Designing a minibinder against a bacterial crotonase

Target sequence: MYVERAAEGANEADGPFSAASPVVPSARMGDNVTLARDGAIATVTLNRPERRNSLSDAMLTELAAAFVELRDDAGTRVVIVTGAPPVFSAGADAGLKSSMSADERRQAFGQRKSQFRRLFERANTLLEGLEQATIAMINGHAVGGGWGLTLACDFRWAAAEAQLWIPEVDLGVPLGVASTTRFVRLVGPARAKEIIMECRRYSAAEAQTWGLVHRVVPGASLSKDVHAYADALTRKPFKAMAEVKARINAVARTGTPEVNAMTEGFLDRG

Starting binder sequence: MTVLERLKKIADDYVDAHPDSPIGQMVLDFLDEASDDDDPEDIAEVVQEMLDNSTDDSPELRAQLLEEIREAIA

Predicted complex (target, then binder):
């Protein structure tokens, strides 16, 4: 349930940066991503259920816009990221316009992989960099970049029924650097190779055993349990929470050096 | 139905029959980005390349999907 803010508390007479701005959109036209607020909790929902919430360029652009809006939102303390039922996300949208010659298609496909990579990395970097605590509510299957997106959150709660896997190698493409880096950070290189190279499906319970999911609950109770957890987090001292999150993230990056340069060259050769 | 709409239906039916198929989803997502102005032969060549570079699903299922795509543009 969204609540309309009282206009009188935020007065536009104070200029363009006034804290008096009362209108907070509850949804966006175009509708690949919805952003809803309930008190200090915001929920970002991947909303292409007819396409299993695949990560189109439009979806990724709207995700980044939602995270930019949340970055500037002093009223939000916790962010939930989830998918419109029944899945979390089927993963990367590998669309390629076919109106080009064969040479142009090969070049555009390489540019397409590079554009997806930039959009995906931007959305994940914005999400990871939020000061708010972030919870991936994995309400169903999370595949490829869909699972990868959850790794940019601070916490991952999954429906017991959810399956998670990385199919990219079986699709003839490498998993992108953003997700690969986060897998290695979370489980080390040996398990990351197993997950990424085998393309096997994992249960939520298996993923929890490996530290890739924090909690597994029945799907029917997931939203209730995640919102209870989010509510508890909203009561923590926000500045201390944000500073600890930033410190943990900085330490984690020092321990897993960036591999973008190697992956960049591979992707650009296309 | 336009040719592209027929192609999207073929891929959508494939994903409905194989709902956990990453290669099926990949083909469907590609077709969603295609334009009615695109040459159907160019569309089919991209789909063939996707299927040929994949080991997802059985070779028989991938071949059947490609055959349906090519028959719809013939």
């Amino acid at each position: 349930m969204y609540v309309e803010r009282a206009a009188e508390g935020a007065n536009e007479a104070d200029g363009p940066f006034s804290a008096a701005s009362p209108v907070v959109p509850s949804a966006r036209m175009g509708d690949n991503v919805t952003l809803a607020r309930d008190g200090a909790i915001a929920t970002v929902t991947l909303n292409r259920p007819e396409r299993r919430n695949s990560l189109s360029d439009a979806m990724l652009t709207e995700l980044a816009a939602a995270f930019v809006e949340l970055r500037d939102d002093a009223g939000t303390r916790v962010v939930i990221v989830t998918g419109a039922p029944p899945v979390f996300s089927a993963g990367a949208d590998a669309g390629l316009k076919s109106s080009m010659s064969a040479d142009e298609r090969r070049q555009a496909f390489g540019q397409r992989k590079s554009q997806f990579r930039r959009l995906f990395e931007r959305a994940n970097t914005l999400l990871e960099g939020l000061e708010q605590a972030t919870i991936a509510m994995i309400n169903g299957h999370a595949v490829g970049g869909g699972w990868g997106l959850t790794l940019a959150c601070d916490f991952r709660w999954a429906a017991a029924e959810a399956q998670l896997w990385i199919p990219e190698v079986d699709l003839g493409v490498p998993l992108g650097v953003a997700s690969t880096t986060r897998f290695v950070r979370l489980v080390g290189p040996a398990r990351a190779k197993e997950i990424i190279m085998e393309c096997r499906r994992y249960s939520a319970a298996e993923a929890q055993t490996w530290g890739l999911v924090h909690r597994v609950v029945p799907g029917a109770s997931l939203s209730k349990d995640v919102h209870a957890y989010a509510d508890a987090l909203t009561r923590k001292p926000f500045k201390a929470m944000a500073e600890v999150k930033a410190r943990i993230n900085a330490v984690a990056r020092t321990g897993t050096p960036e591999v973008n340069a190697m992956t960049e060259g591979f992707l650009d050769r296309g | 139905m336009t040719v592209l709409e027929r192609l999207k239906k073929i891929a959508d039916d494939y994903v409905d029959a194989h709902p956990d198929s990453p290669i099926g989803q990949m083909v469907l997502d590609f077709l969603d980005e295609a334009s009615d102005d695109d040459d159907p032969e160019d569309i089919a060549e991209v789909v063939q390349e996707m299927l040929d570079n994949s080991t997802d699903d059985s070779p028989e299922l991938r071949a059947q999907l490609l055959e349906e795509i090519r028959e719809a543009i013939a």

The site on the crotonase is mostly loops. It includes a basic stretch at R48, R51 and R52, a run from A90 to S98, and a largely nonpolar patch around V143, W165 and L171, with R105 and F109 on a helix. The binder meets it mainly through helix 2, helped by helices 1 and 3 and its loops. All structures here are modeled, so every effect on binding is a prediction. Changes are always to the binder, and each trial is compared with the baseline, the best design so far.

Trial 1. Changing L to K at position 28, D to E at 29 and D to P at 32 ranks far lower. In baseline helix 2, L28 and D32 touch target R51, D32 through a salt bridge, and D29 hydrogen-bonds to target S54. The variant has no reliable pose. Lysine may repel R51 and proline may distort the helix, but the effects cannot be separated.

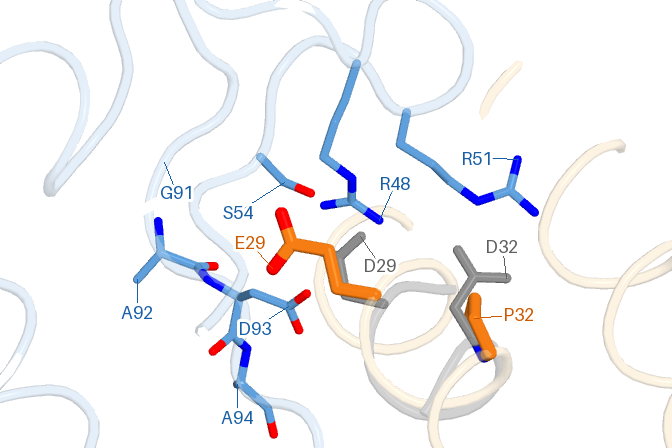
D29E and D32P overlaid on the baseline pose near target R51 and S54, with old side chains gray, new ones orange and target residues blue. Throughout, dashed lines are the polar contacts of just the one model drawn; the text follows the consensus of the predictions, so the two can differ.

Trial 2. With E to K at position 33, predicted affinity falls sharply. This helix 2 glutamate lies near the like-charged target D93 but forms a salt bridge with target R112. Lysine could suit the first and repel the second, though no dependable pose emerges to test that reading.

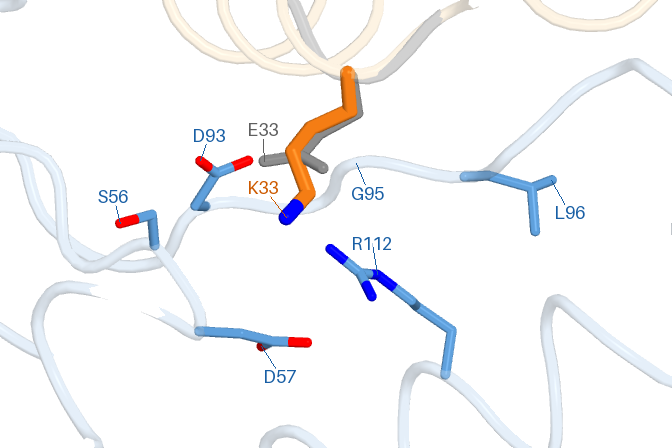
E33K overlaid on the baseline pose, with target D93 and R112.

Trial 3. Q to E at position 25 comes out far behind in the prediction, with uncertain placement. From helix 2, Q25 hydrogen-bonds to target R52 and the backbone of R51. Glutamate has a similar shape but lacks the amide hydrogen-bond donor, which may matter more than any attraction to the arginines.

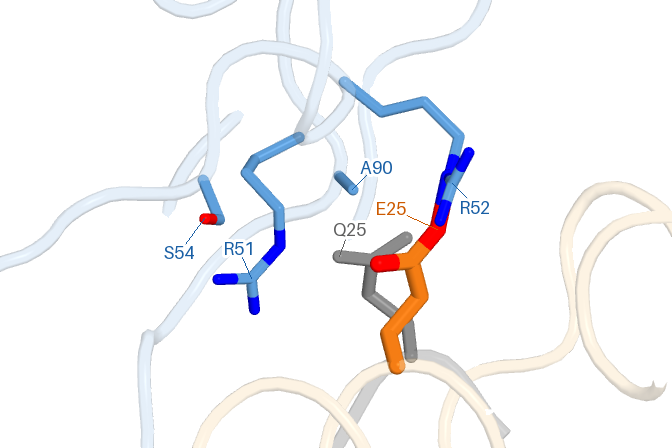
Q25E beside target R51, R52 and A90.

Trial 4. Together, E to K at position 33, D to F at 38 and D to N at 56 underperform badly in silico. In the binder's loops, D38 hydrogen-bonds to target S98 and S99, and D56 makes a backbone bond with target D170. No trustworthy pose results. K33 alone already causes a large drop, so little is learned about the other changes.

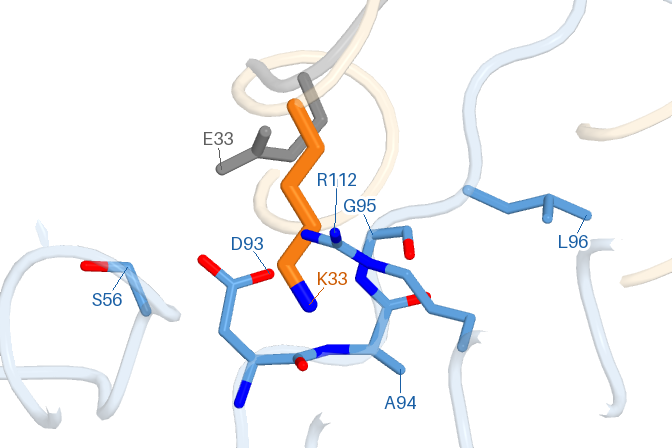
E33K overlaid on the baseline pose among target D93, G95 and R112.

Trial 5. D to T at position 38 ranks lower. Shorter and uncharged, threonine may be unable to reproduce the aspartate's hydrogen bonds to target S98 and the S99 backbone, although its pose is too uncertain to tell.

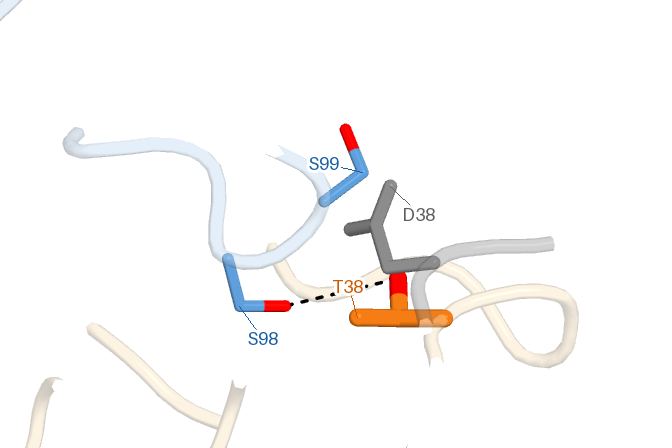
D38T next to target S98 and S99.

Trial 6. Q to Y at position 25 is predicted to weaken binding, and the pose is unreliable. Like glutamate, tyrosine removes the amide that bonds to target R51 and R52, suggesting that this spot needs glutamine's particular pairing of donor and acceptor.

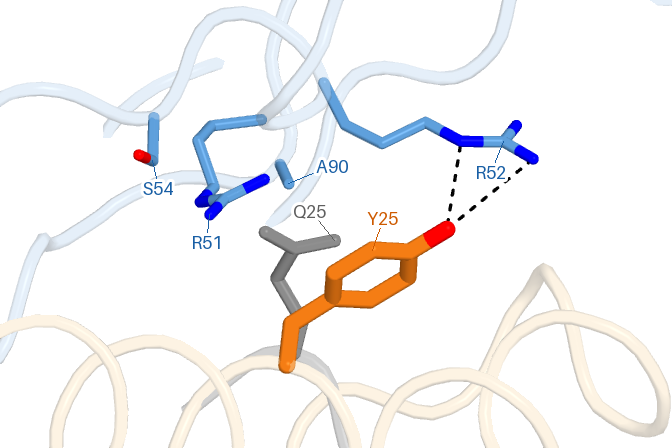
Q25Y with target R51, R52 and A90.

Trial 7. D to N at position 29 leaves the ranking about level. Asparagine keeps the hydrogen bond to target S54 and the contact with target D93, while removing a negative charge beside that aspartate. The charge appears to matter little here, and the baseline stays.

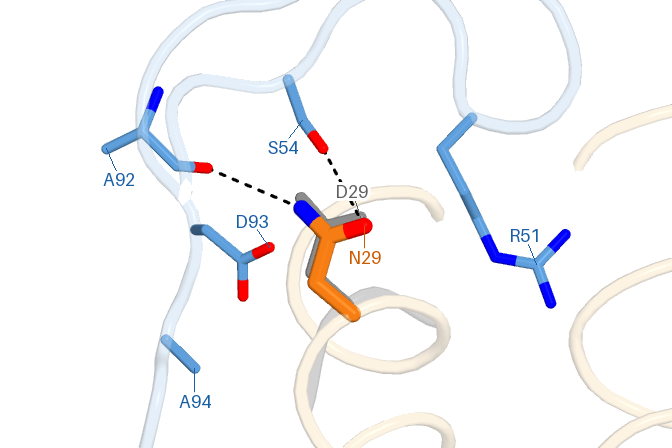
D29N near target S54 and D93.

Trial 8. Changing L to A at position 28, F to L at 30 and E to Q at 33 comes out behind in the prediction. Smaller side chains could cover less of target R51, which L28 touches, and of target L96 and S98, which F30 touches. Glutamine also cannot form the R112 salt bridge. The pose is doubtful, and no single cause is isolated.

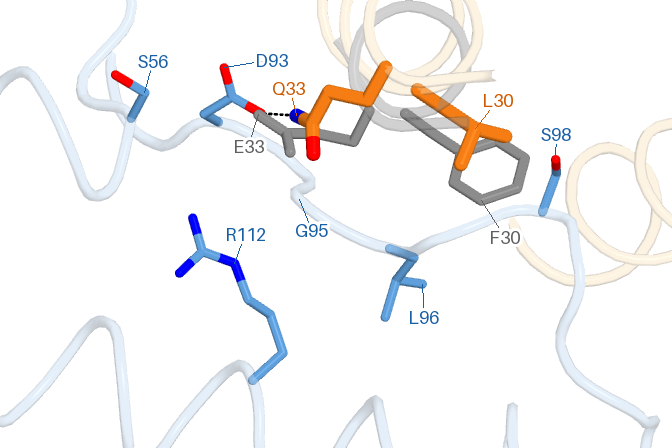
E33Q and F30L with target D93, L96, S98 and R112.

Trial 9. Predicted affinity falls steeply with V to D at position 15, P to F at 22 and D to S at 42. In the baseline, V15 on helix 1 touches target R52, P22 on helix 2 nestles against target W165, P167 and L171, and D42 on helix 3 pairs with target R105. Crowding at 22 or the lost charge pair could contribute, but the variant cannot be placed reliably.

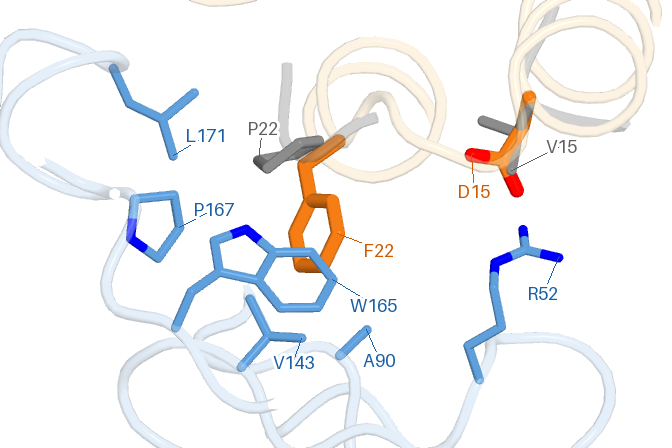
P22F and V15D overlaid on the baseline pose, with target R52, W165, P167 and L171.

Trial 10. M to F at position 26, D to N at 29 and N to R at 53 together rank higher and become the baseline. F26 keeps methionine's contacts with target A94 and L171 and extends to V173, plausibly filling that nonpolar patch better. N29 adds a hydrogen bond to the target A92 backbone. On helix 3, N53 only grazes the target, whereas R53 lies against target F109. Binder D12 and E49 gain salt bridges to target R52 and R105, respectively, while binder D56 loses its backbone bond. N29 alone is neutral, which points toward the other changes or the combination.

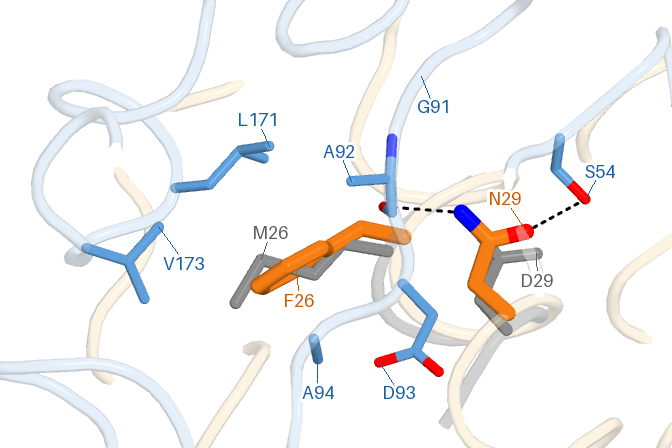
D29N and M26F among target S54, A92, A94, L171 and V173.

Trial 11. V to K at position 15, E to I at 45 and E to I at 49 rank much lower. Both helix 3 glutamates form salt bridges with target R105, which isoleucine cannot do. The binder adopts a different pose, with I45 against target P86, I49 against target R52, A90, H141 and V143, and K15 making no consistent contact. Losing the charge pairs may unseat it, though K15 could also be repelled by R52.

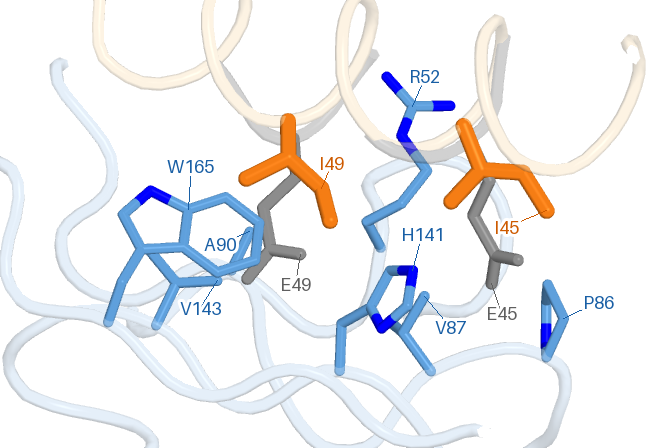
E49I and E45I near target P86, A90, H141 and V143, with the old binder overlaid on the new pose.

Trial 12. V to F at position 46 is predicted to weaken binding greatly. This helix 3 valine fits against target L96 and R105. An aromatic ring probably needs more room than is available, though there is no credible pose to confirm it.

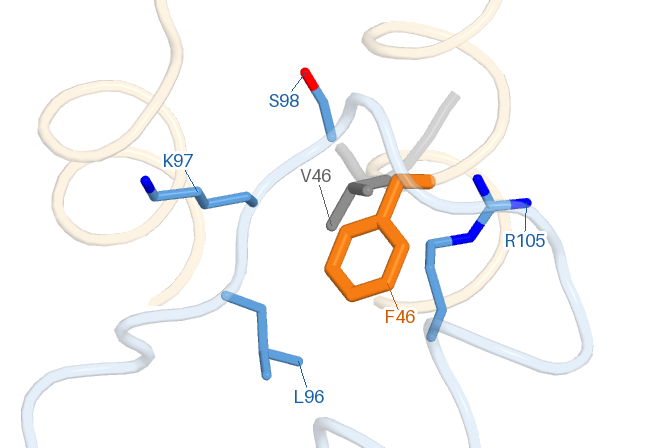
V46F beside target L96 and R105.

Trial 13. On the current baseline, E to K at position 33 again underperforms heavily in silico, without a reliable pose. Here E33 sits near target D57 and D93 and shows no R112 salt bridge, so lysine would seem a good match. The contacts do not explain the result, and the lost bridge is at most a partial explanation for trial 2.

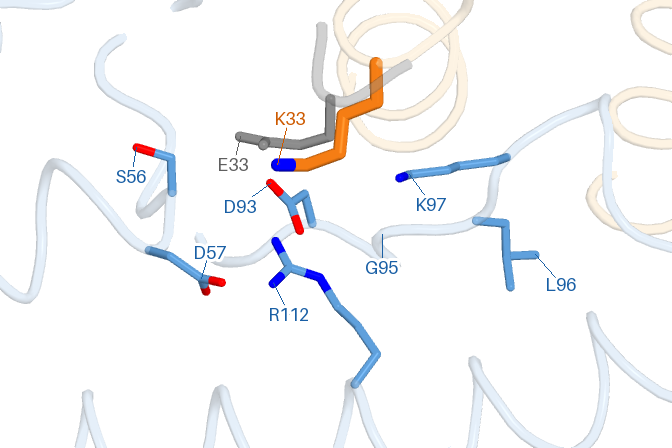
E33K with target D57, D93 and R112.

Trial 14. P to N at position 19 comes out ahead in the prediction and is carried forward. Either residue in this loop makes a backbone hydrogen bond to target R201. Binder P22 regains contact with target W165 and binder D56 recovers its backbone bond to D170, while binder D20 loses its R201 contacts, salt bridge included. Removing proline's constraint may let the loop settle differently.

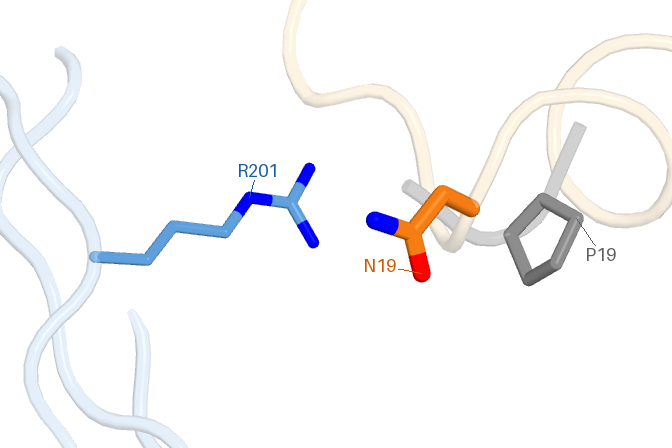
P19N beside target R201.

Trial 15. With D to F at position 20, predicted affinity rises, giving a new baseline. The loop aspartate touches and hydrogen-bonds to target H141. Phenylalanine gives up that bond but lies against target R52, V87, A90, H141, V143 and W165. Covering this largely nonpolar pocket probably outweighs the lost polar interaction.

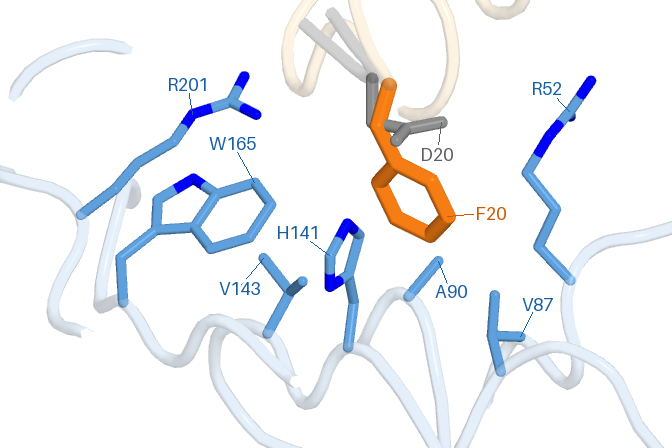
F20 replacing D20 among target V87, A90, H141, V143 and W165.

Trial 16. R to M at position 53 ranks lower, so arginine stays. Both touch target F109, but methionine cannot offer the ring a cation–π interaction, one possible reason. Elsewhere, binder F26 loses target V173 and binder E45 loses its R105 salt bridge, although binder Q25 gains contact with target R52.

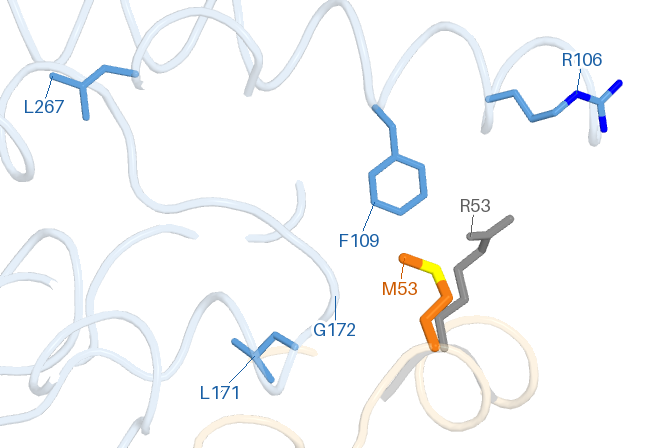
R53M with target F109, L171 and G172.

The best design comes from trial 15 and carries N19, F20, F26, N29 and R53. It ranks far higher than the start, with a confidently predicted interface.

Final binder sequence: MTVLERLKKIADDYVDAHNFSPIGQFVLNFLDEASDDDDPEDIAEVVQEMLDRSTDDSPELRAQLLEEIREAIA

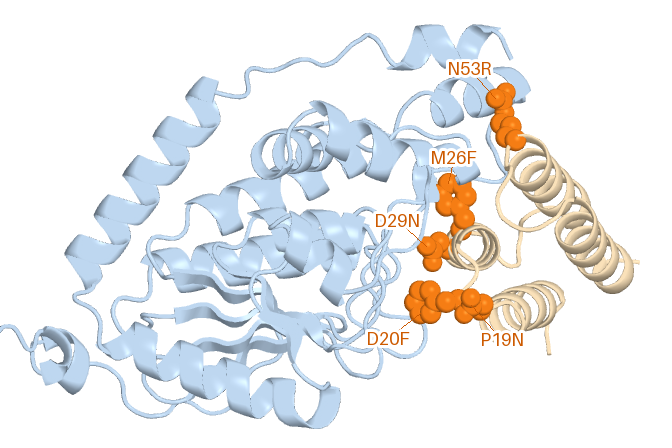
The final complex, with the target pale blue, the binder pale orange and side chains that differ from the start as orange spheres.

The predictions favor a binder that covers the target's nonpolar patches while keeping specific polar contacts around them. Phenylalanine suits position 20, by target V143 and W165, and probably 26, by target L171 and V173, although F26 is never tried alone. Binder P22 and F30 add packing, while position 46 prefers valine to a bulky ring. Asparagine does better than proline at 19, and arginine better than methionine at 53.

Among polar positions, the predictions favor glutamine at 25, aspartate at 38, and either aspartate or asparagine at 29. In the final model, acidic binder residues meet the target's arginines: 12 and 16 with R52, 32 with R48 and R51, and 45 and 49 with R105. Binder residues 54 to 56 hold target D170, largely through backbone bonds. The single changes most clearly disfavored are lysine at 33, glutamate at 25 and phenylalanine at 46. The first two show that a nearby opposite charge is not enough to predict a gain.